# Binder Design Against a Streptomyces NucA/NucB Domain: A Guided Series of Variants

The target is the NucA/NucB deoxyribonuclease domain-containing protein from Streptomyces, and the binder is a small three-helix protein.

Target sequence: MRLPGFAPTFSLSHTDPKVNESATHIADAQRAITGHPGASTPLHRITDERTISKHRSAMCGRSHAPSGKDCDEYPFAATKEGGNPRRGSIRVISAGDNRTADALLGSCYKSQRVLNSDAYYVHIK

Starting binder sequence: MSSSDEDKALAREFLRKMREIRRSDLSIEEKLEKLYRLFRSSKVPFDEKFDRRILRSIEALAQ

Folding the sequences together gives this model.
């Protein structure tokens, strides 16, 4: 287990037009959800695809996003904290924005070597 | 240099830097911060078993 004070941070900017909607949703969710997941308490990565799929279905499985939009969820499906409707948030956002933010998250996992079950934080700047 | 030799050189340099930090007069917390930062910026090719062993060794310093 990685010590909380030394866990890596994934950052997005709410003023970057490529990821503005994702960043805004995450900031709103961190403020609204009890315990401020990813900000005050860490998220924990999971890599099991079956569990990730269950998390997506639990949050966005019945969403009917219009063409060009995606149902976005926070905490992310690829976390232990994801997939809980009582402690999560969904929002319909641009599909391009969502995909770019997801790619940046995946890059962060690789570049900062965030392994399965490892803790990390999310900072919106 | 072959790519296998380059990987060995990268790993040797990474481990050398870890030893330098561990041997330093820094506080335990400063050592942990530097070791985690070194690990996250490592150019050694990703390997889950090796990376987990490195993380365990860093965590052990905190105990």

Every structure here, and the effect of every sequence change, is inferred from a structure prediction model's own judgement of the interface; nothing was measured in a laboratory.

## 1. F39L

F39 sits near the end of the binder's second helix. What happens when this aromatic side chain becomes leucine, which is smaller but still hydrophobic?

Predicted affinity is essentially unchanged, so the starting design remains the incumbent. Neither version is placed confidently against the target, so there are no dependable contacts to compare. One plausible reading is that position 39 needs a hydrophobic side chain more than it needs a ring.

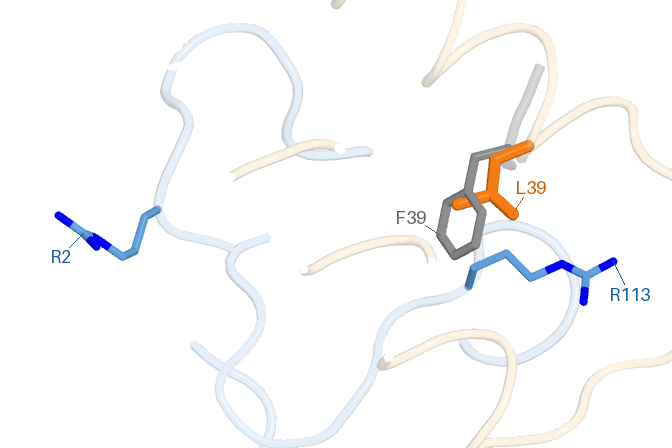
Close-up of F39L on the binder, with the old side chain in gray, the new one in orange and target residues R2 and R113 in blue. Throughout, dashed lines are the polar contacts of just the one model drawn; the text goes by what most predictions agree on, which may be fewer bonds.

## 2. K49A

K49 lies at the start of the binder's third helix. Does replacing its long, positively charged side chain with alanine's single methyl group matter?

Hardly: the variant performs about as well as the incumbent in silico, and the incumbent stays. The model again settles on no reliable pose for either version. The tie suggests that the lysine's charge contributes little here.

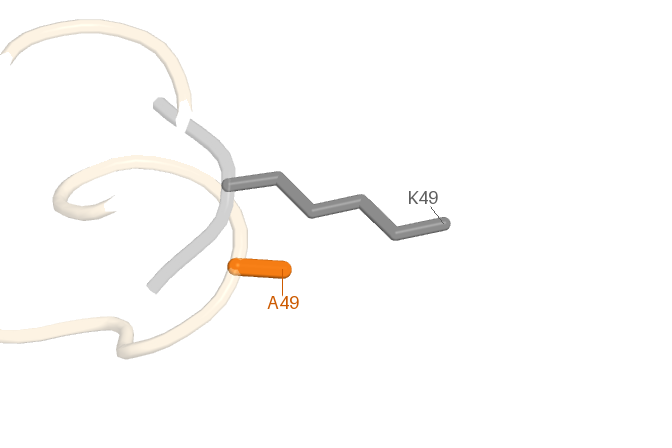
Close-up of K49A on the binder, with no target residue close enough to be drawn.

## 3. E59L

Further along the third helix is E59, which is negatively charged. How does the binder fare when leucine takes its place, removing the charge and adding a hydrophobic side chain?

The variant underperforms the incumbent in silico and is not carried forward. Without a trustworthy pose before or after, no contact can be blamed. The loss of negative charge is a reasonable suspect, since the target has several arginines.

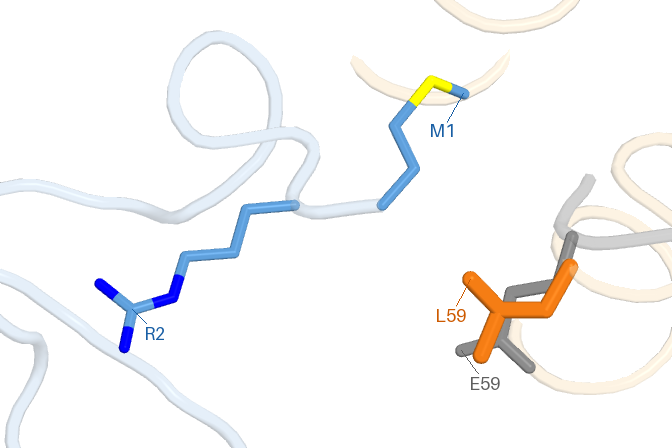
Close-up of E59L on the binder, with target residues M1 and R2.

## 4. L55V

L55 is also on the third helix, one turn before E59. Valine is hydrophobic too, but one carbon shorter. Is it an adequate substitute?

Predicted affinity is lower, and the incumbent keeps L55. The interface is still not confidently modelled in either case. Because both residues are hydrophobic, the difference probably lies in size or shape rather than polarity.

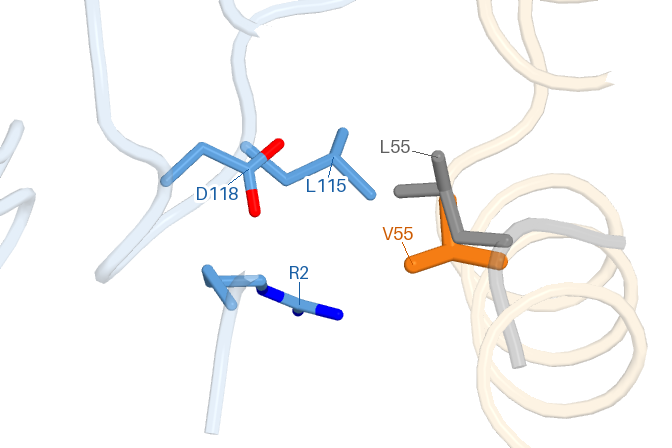
Close-up of L55V on the binder, with target residues R2, L115 and D118.

## 5. R40K

R40 closes the second helix. Lysine would keep its positive charge. Is the charge enough?

Apparently not: the variant is predicted to bind worse, and R40 stays. No confident contacts exist to explain this. Charge is conserved, so the cause may be arginine's greater capacity for hydrogen bonding.

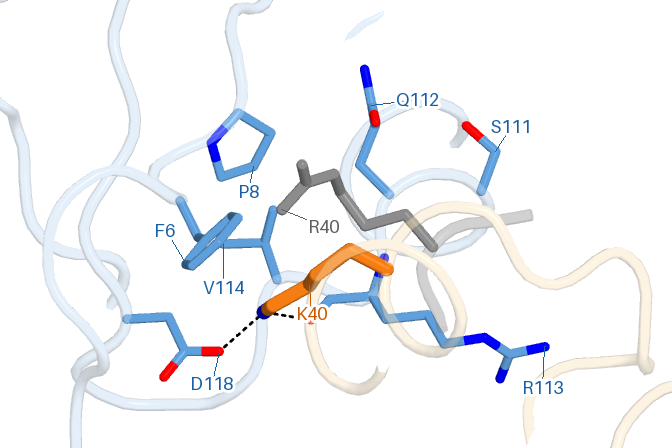
Close-up of R40K on the binder, with target residues F6, P8, S111, Q112, R113, V114 and D118.

## 6. E29D/L32F/K43A/L55H

This variant combines four changes. E29D shortens an acidic side chain on helix 2, and L32F puts an aromatic ring on the same helix. K43A removes a charge from the loop between helices 2 and 3, and L55H places a more polar ring on helix 3. What is their joint effect?

The combination underperforms in silico, so the incumbent is retained. None of the four positions has a confident contact before or after. L55 already tolerated valine poorly, which makes L55H a candidate, but the variant cannot separate it from the other three changes.

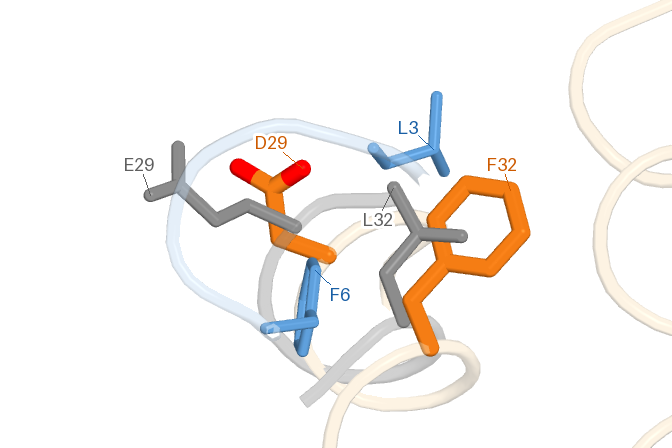
Close-up of L32F and E29D on the binder, with target residues L3 and F6.

## 7. E33V/K34R/F39L/K49A

Here F39L and K49A appear together with two changes on helix 2: E33V, which swaps a charge for a small hydrophobic side chain, and K34R, which keeps a positive charge. Does the set behave differently from its parts?

It does: this variant outperforms the incumbent in silico and replaces it. The model now gives a confident pose, in which V33 packs against target F6 and L39 against target R113. R34 and A49 have no steady target contact. A hydrophobic V33 beside an aromatic residue makes chemical sense, but E33V and K34R were never tested alone. F39L and K49A each made little difference in the starting design, so the gain belongs to the set.

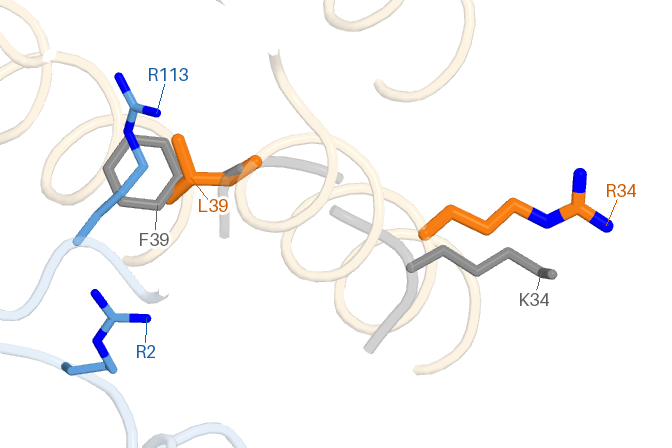
Close-up of F39L and K34R on the binder, with target residues R2 and R113.

## 8. Y36V

In the incumbent, Y36 is in the middle of helix 2. What follows if valine replaces it, removing both the ring and its hydroxyl group?

Predicted affinity decreases sharply, and Y36 is kept. Y36 had packed on target R2, L3 and F6, and its side chain had hydrogen-bonded to the backbone of L3. With V36 the confident pose is gone. Valine cannot make that hydrogen bond and covers less surface, which probably hurts in this background.

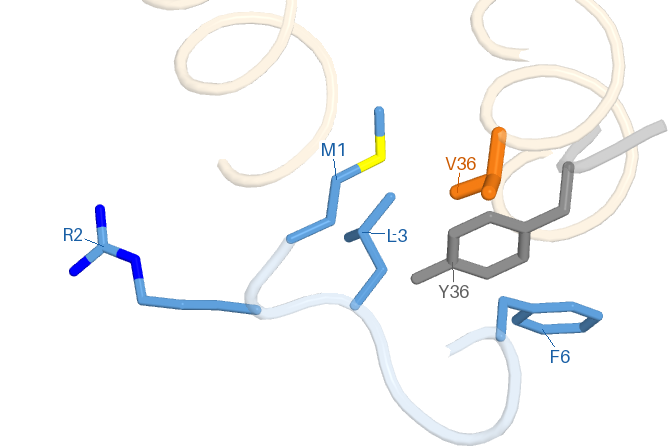
Close-up of Y36V on the binder, with target residues M1, R2, L3 and F6.

## 9. Y36F/L55R/E59Q/A62Q

Y36F keeps the ring but drops the hydroxyl. On helix 3, L55R introduces a positive charge, E59Q removes a negative one, and A62Q enlarges a small side chain. Can the interface absorb all four?

The variant is predicted to bind far worse, and the incumbent stands. Beforehand, Y36 made the contacts just described, L55 packed on target L115, E59 hydrogen-bonded to the backbone of R2 and packed on L3, and A62 also packed on L3. None of these survives in a confident pose. Putting positive charge where a leucine met a leucine looks unfavorable, but the blame cannot be divided.

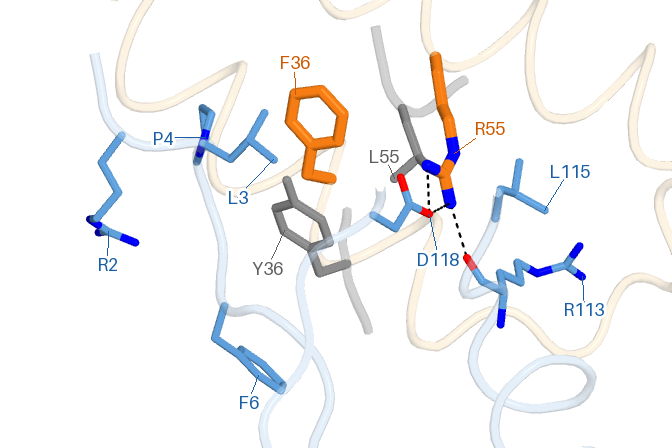
Close-up of L55R and Y36F on the binder, with target residues R2, L3, P4, F6, R113, L115 and D118.

## 10. L32M/Y36F/F46Y/R52S

Y36F comes again, now with L32M on helix 2, F46Y in the loop after it, and R52S on helix 3. Methionine is more flexible than leucine, tyrosine adds a hydroxyl, and serine is short and uncharged. Does this mixture hold the interface?

Predicted affinity is far lower, and no change is carried forward. In the incumbent, L32 packs on target L3 and F6, F46 packs on L115, and R52 only grazes L115. The variant has no reliable pose. The added polarity at F46 may be unwelcome beside L115, but four changes moved together.

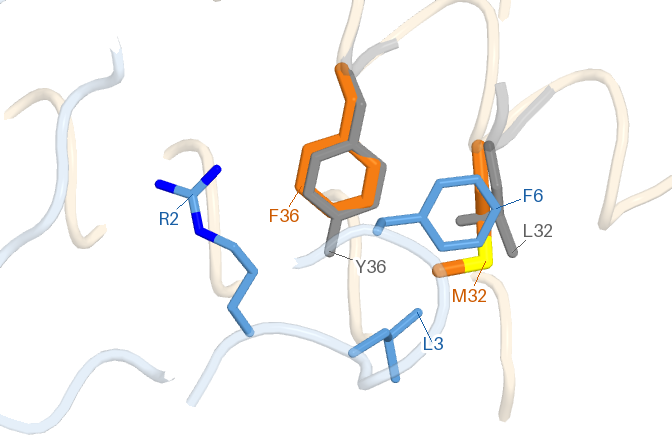
Close-up of Y36F and L32M on the binder, with the variant laid onto the earlier design's pose and target residues R2, L3 and F6.

## 11. K43P

K43 is in the loop between helices 2 and 3 and has no steady contact with the target. Is it therefore free to become proline?

No: the variant underperforms in silico, and K43 remains. The confident pose is lost even though the lysine was not a contact residue. Proline stiffens the backbone, so it may disturb the loop that positions its neighbors.

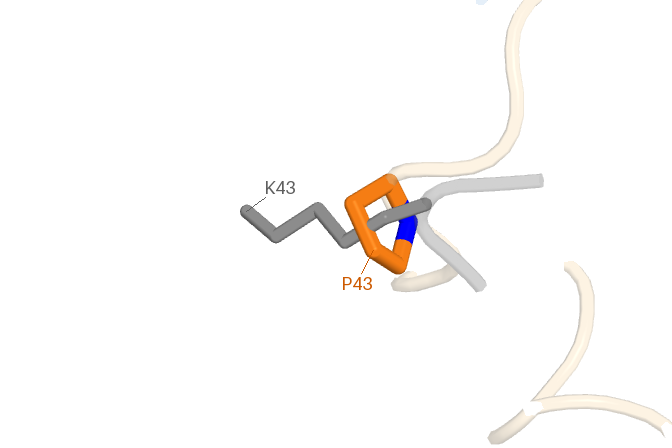
Close-up of K43P on the binder, with no target residue close enough to be drawn.

## 12. S2L/R22K/Y36V/R56E

Y36V returns, accompanied by S2L near the binder's start, R22K on helix 1, and R56E, which reverses a charge on helix 3. How does valine at position 36 fare in this company?

The variant strongly outperforms the incumbent in silico and takes its place. V36 now packs on target M1 and F6, giving up Y36's contacts with R2 and L3. Elsewhere, R40 gains a hydrogen bond to the backbone of Q112 and packs on that residue, while F46 gains packing on K110. Positions 2, 22 and 56 have no steady target contact before or after. Y36V alone did badly, so its companions must matter, but the contacts do not show which.

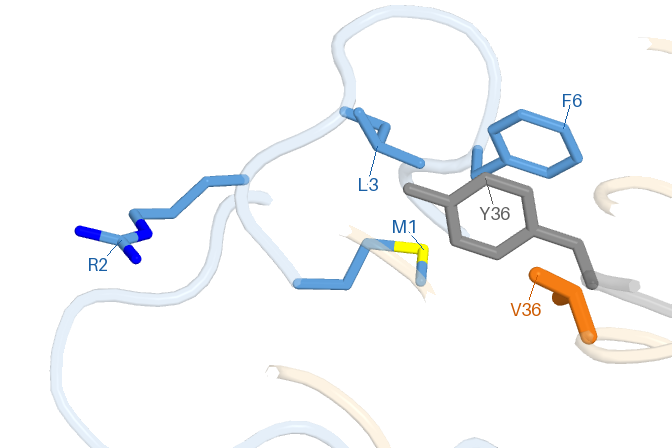
Close-up of Y36V on the binder, with target residues M1, R2, L3 and F6.

## 13. R40L

R40 now has confident contacts at the end of helix 2. What if leucine replaces it, keeping some bulk but losing the charge and all hydrogen bonding?

Predicted affinity falls dramatically, and R40 stays. Its side chain had hydrogen-bonded to the backbones of target F6 and Q112 while packing on P8 and Q112. With L40 no confident pose remains. Leucine cannot form those hydrogen bonds, the likeliest reason for the loss.

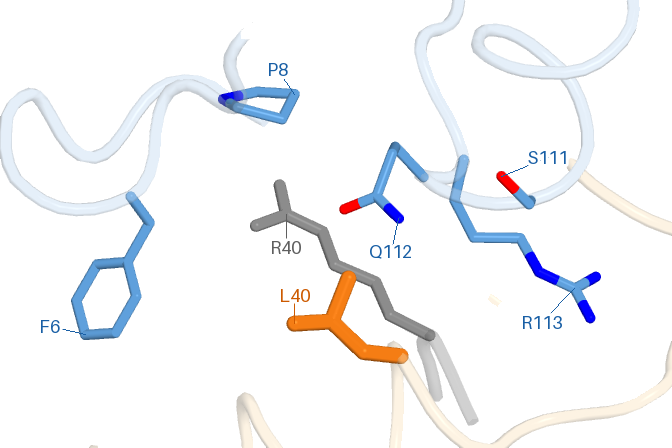
Close-up of R40L on the binder, with the variant laid onto the earlier design's pose and target residues F6, P8, S111, Q112 and R113.

## 14. V36Y/L39F/F46Y/D47N

V36Y and L39F restore the starting residues on helix 2. In the loop, F46Y adds a hydroxyl and D47N removes a negative charge. Does the incumbent tolerate the set?

It is predicted to bind far worse, so the incumbent is unchanged. V36 had packed on target M1 and F6, L39 on R113, and F46 on K110, R113 and L115; D47 had no steady contact. All confident placement disappears. Tyrosine's extra polarity may suit the F46 site poorly, though the variant does not isolate it.

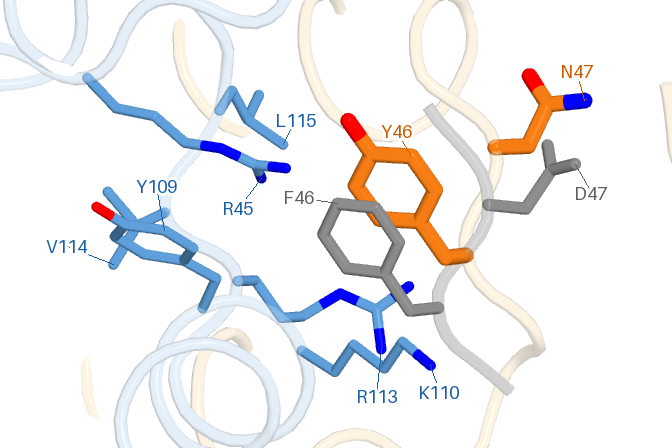
Close-up of F46Y and D47N on the binder, with target residues R45, Y109, K110, R113, V114 and L115.

## 15. V36W/V44I/P45E/D51E

V36W brings a large aromatic side chain to helix 2. V44I and P45E alter the loop, and D51E lengthens an acidic side chain on helix 3. Is the interface roomy enough?

The variant underperforms by a wide margin in silico, and the incumbent holds. Before the changes, V36 packed on target M1 and F6, and V44's backbone hydrogen-bonded to R113. P45 lightly touched R113, while D51 formed a salt bridge with it and packed on R113 and L115. None of this is confidently retained. D51E keeps the negative charge, so lost charge is not the explanation; which change does the damage is unclear.

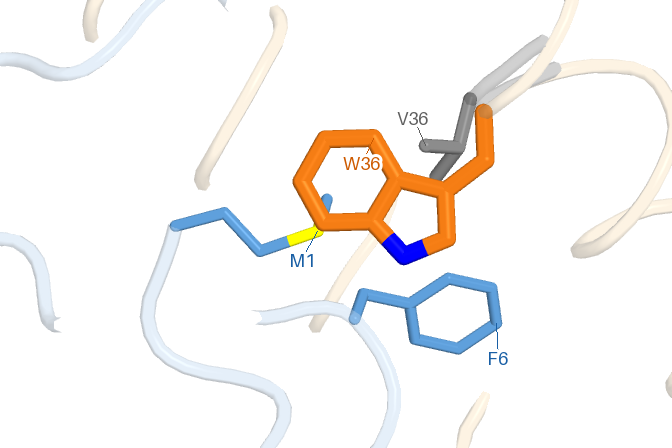
Close-up of V36W on the binder, with the variant laid onto the earlier design's pose and target residues M1 and F6.

## 16. F14L

F14 is on helix 1, with no steady target contact. Does trimming it to leucine register at all?

Yes: predicted affinity is higher, and F14L joins the incumbent. L14 does not make steady contact with the target either, so the contacts do not explain the gain. An indirect effect through the binder's own structure is possible, but nothing here demonstrates it.

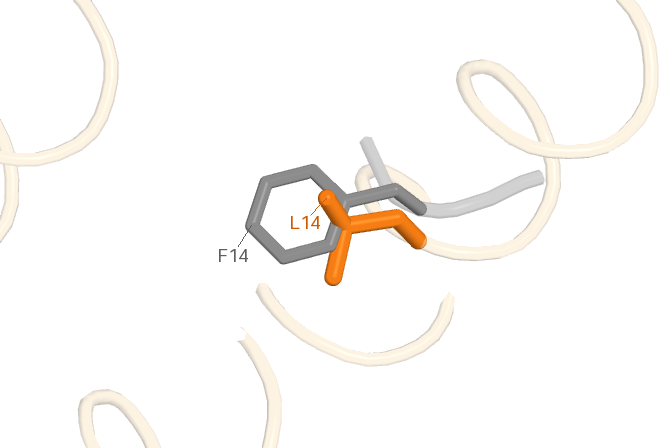
Close-up of F14L on the binder, with no target residue close enough to be drawn.

## 17. F46I

F46 is the loop's aromatic contact residue. Can isoleucine, hydrophobic but smaller and without a ring, do its job?

The variant is predicted to bind far worse, and F46 stays. I46 still packs on target K110 and R113 but loses L115. Other contacts go too: L32 with L3, the backbone hydrogen bond from S42 to R113, and D51's packing on R113. New ones appear, including salt bridges from R52 to D118 and from E59 to R2, yet they do not compensate. The smaller side chain probably fills this site less well.

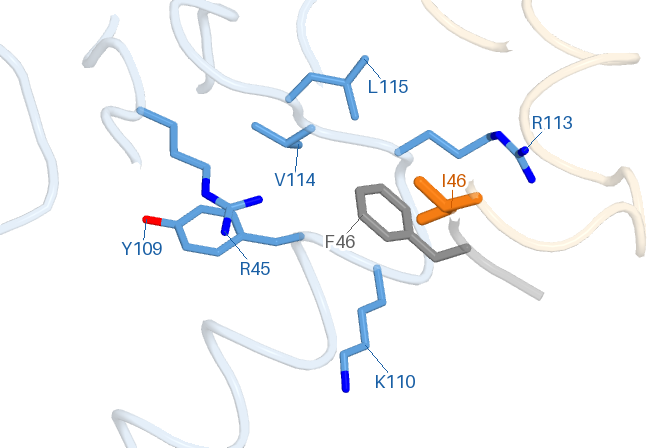
Close-up of F46I on the binder, with target residues R45, Y109, K110, R113, V114 and L115.

## The best design and what this target wants

The overall best is the incumbent that gained F14L. It is predicted to bind far better than the starting design, through a confidently modelled interface.

Final binder sequence: MLSSDEDKALARELLRKMREIKRSDLSIEEKLVRLVRLLRSSKVPFDEAFDRRILESIEALAQ

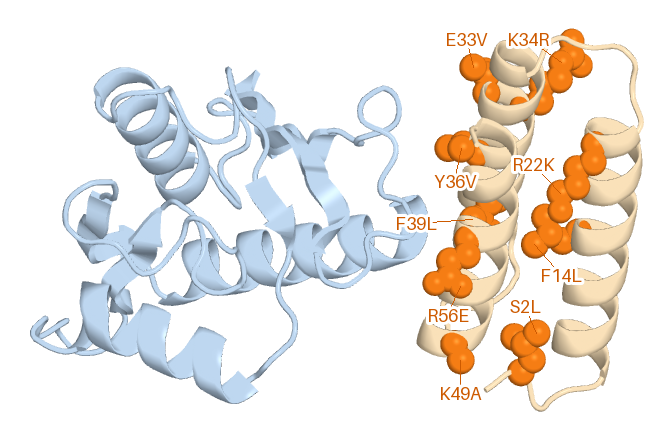
The whole final complex, with the target in pale blue, the binder in pale orange, and side chains that differ from the start shown as orange spheres.

The predictions favor a hydrophobic face on helix 2. L32, V33 and V36 meet target M1, L3 and F6, while L39 packs on R113. Position 36 depends on its surroundings: tyrosine served one background and valine a later one, so neither is a universal rule.

At the end of that helix, arginine is the clear preference at position 40. Lysine and leucine each did worse alone, consistent with a need for arginine's hydrogen bonds to the target backbone.

In the loop, F46 needs to stay large and aromatic. Isoleucine failed alone in the predictions, and tyrosine appeared only in losing combinations. The backbones of S42 and V44 hydrogen-bond to R113, and proline at position 43 is best avoided.

On helix 3, L55 favors leucine's size and hydrophobicity, packing on M1 and L115. Acidic residues suit the target's positive charges: D51 pairs with R113, and E59 reaches the backbone of R2, with leucine predicted to be worse there. Small A62 packs on L3; its enlargement was tested only alongside other changes.

Finally, residues away from the interface still count. F14L helped without touching the target, and K43P hurt at a position without steady contact. A missing contact is therefore no guarantee that a position is free to change.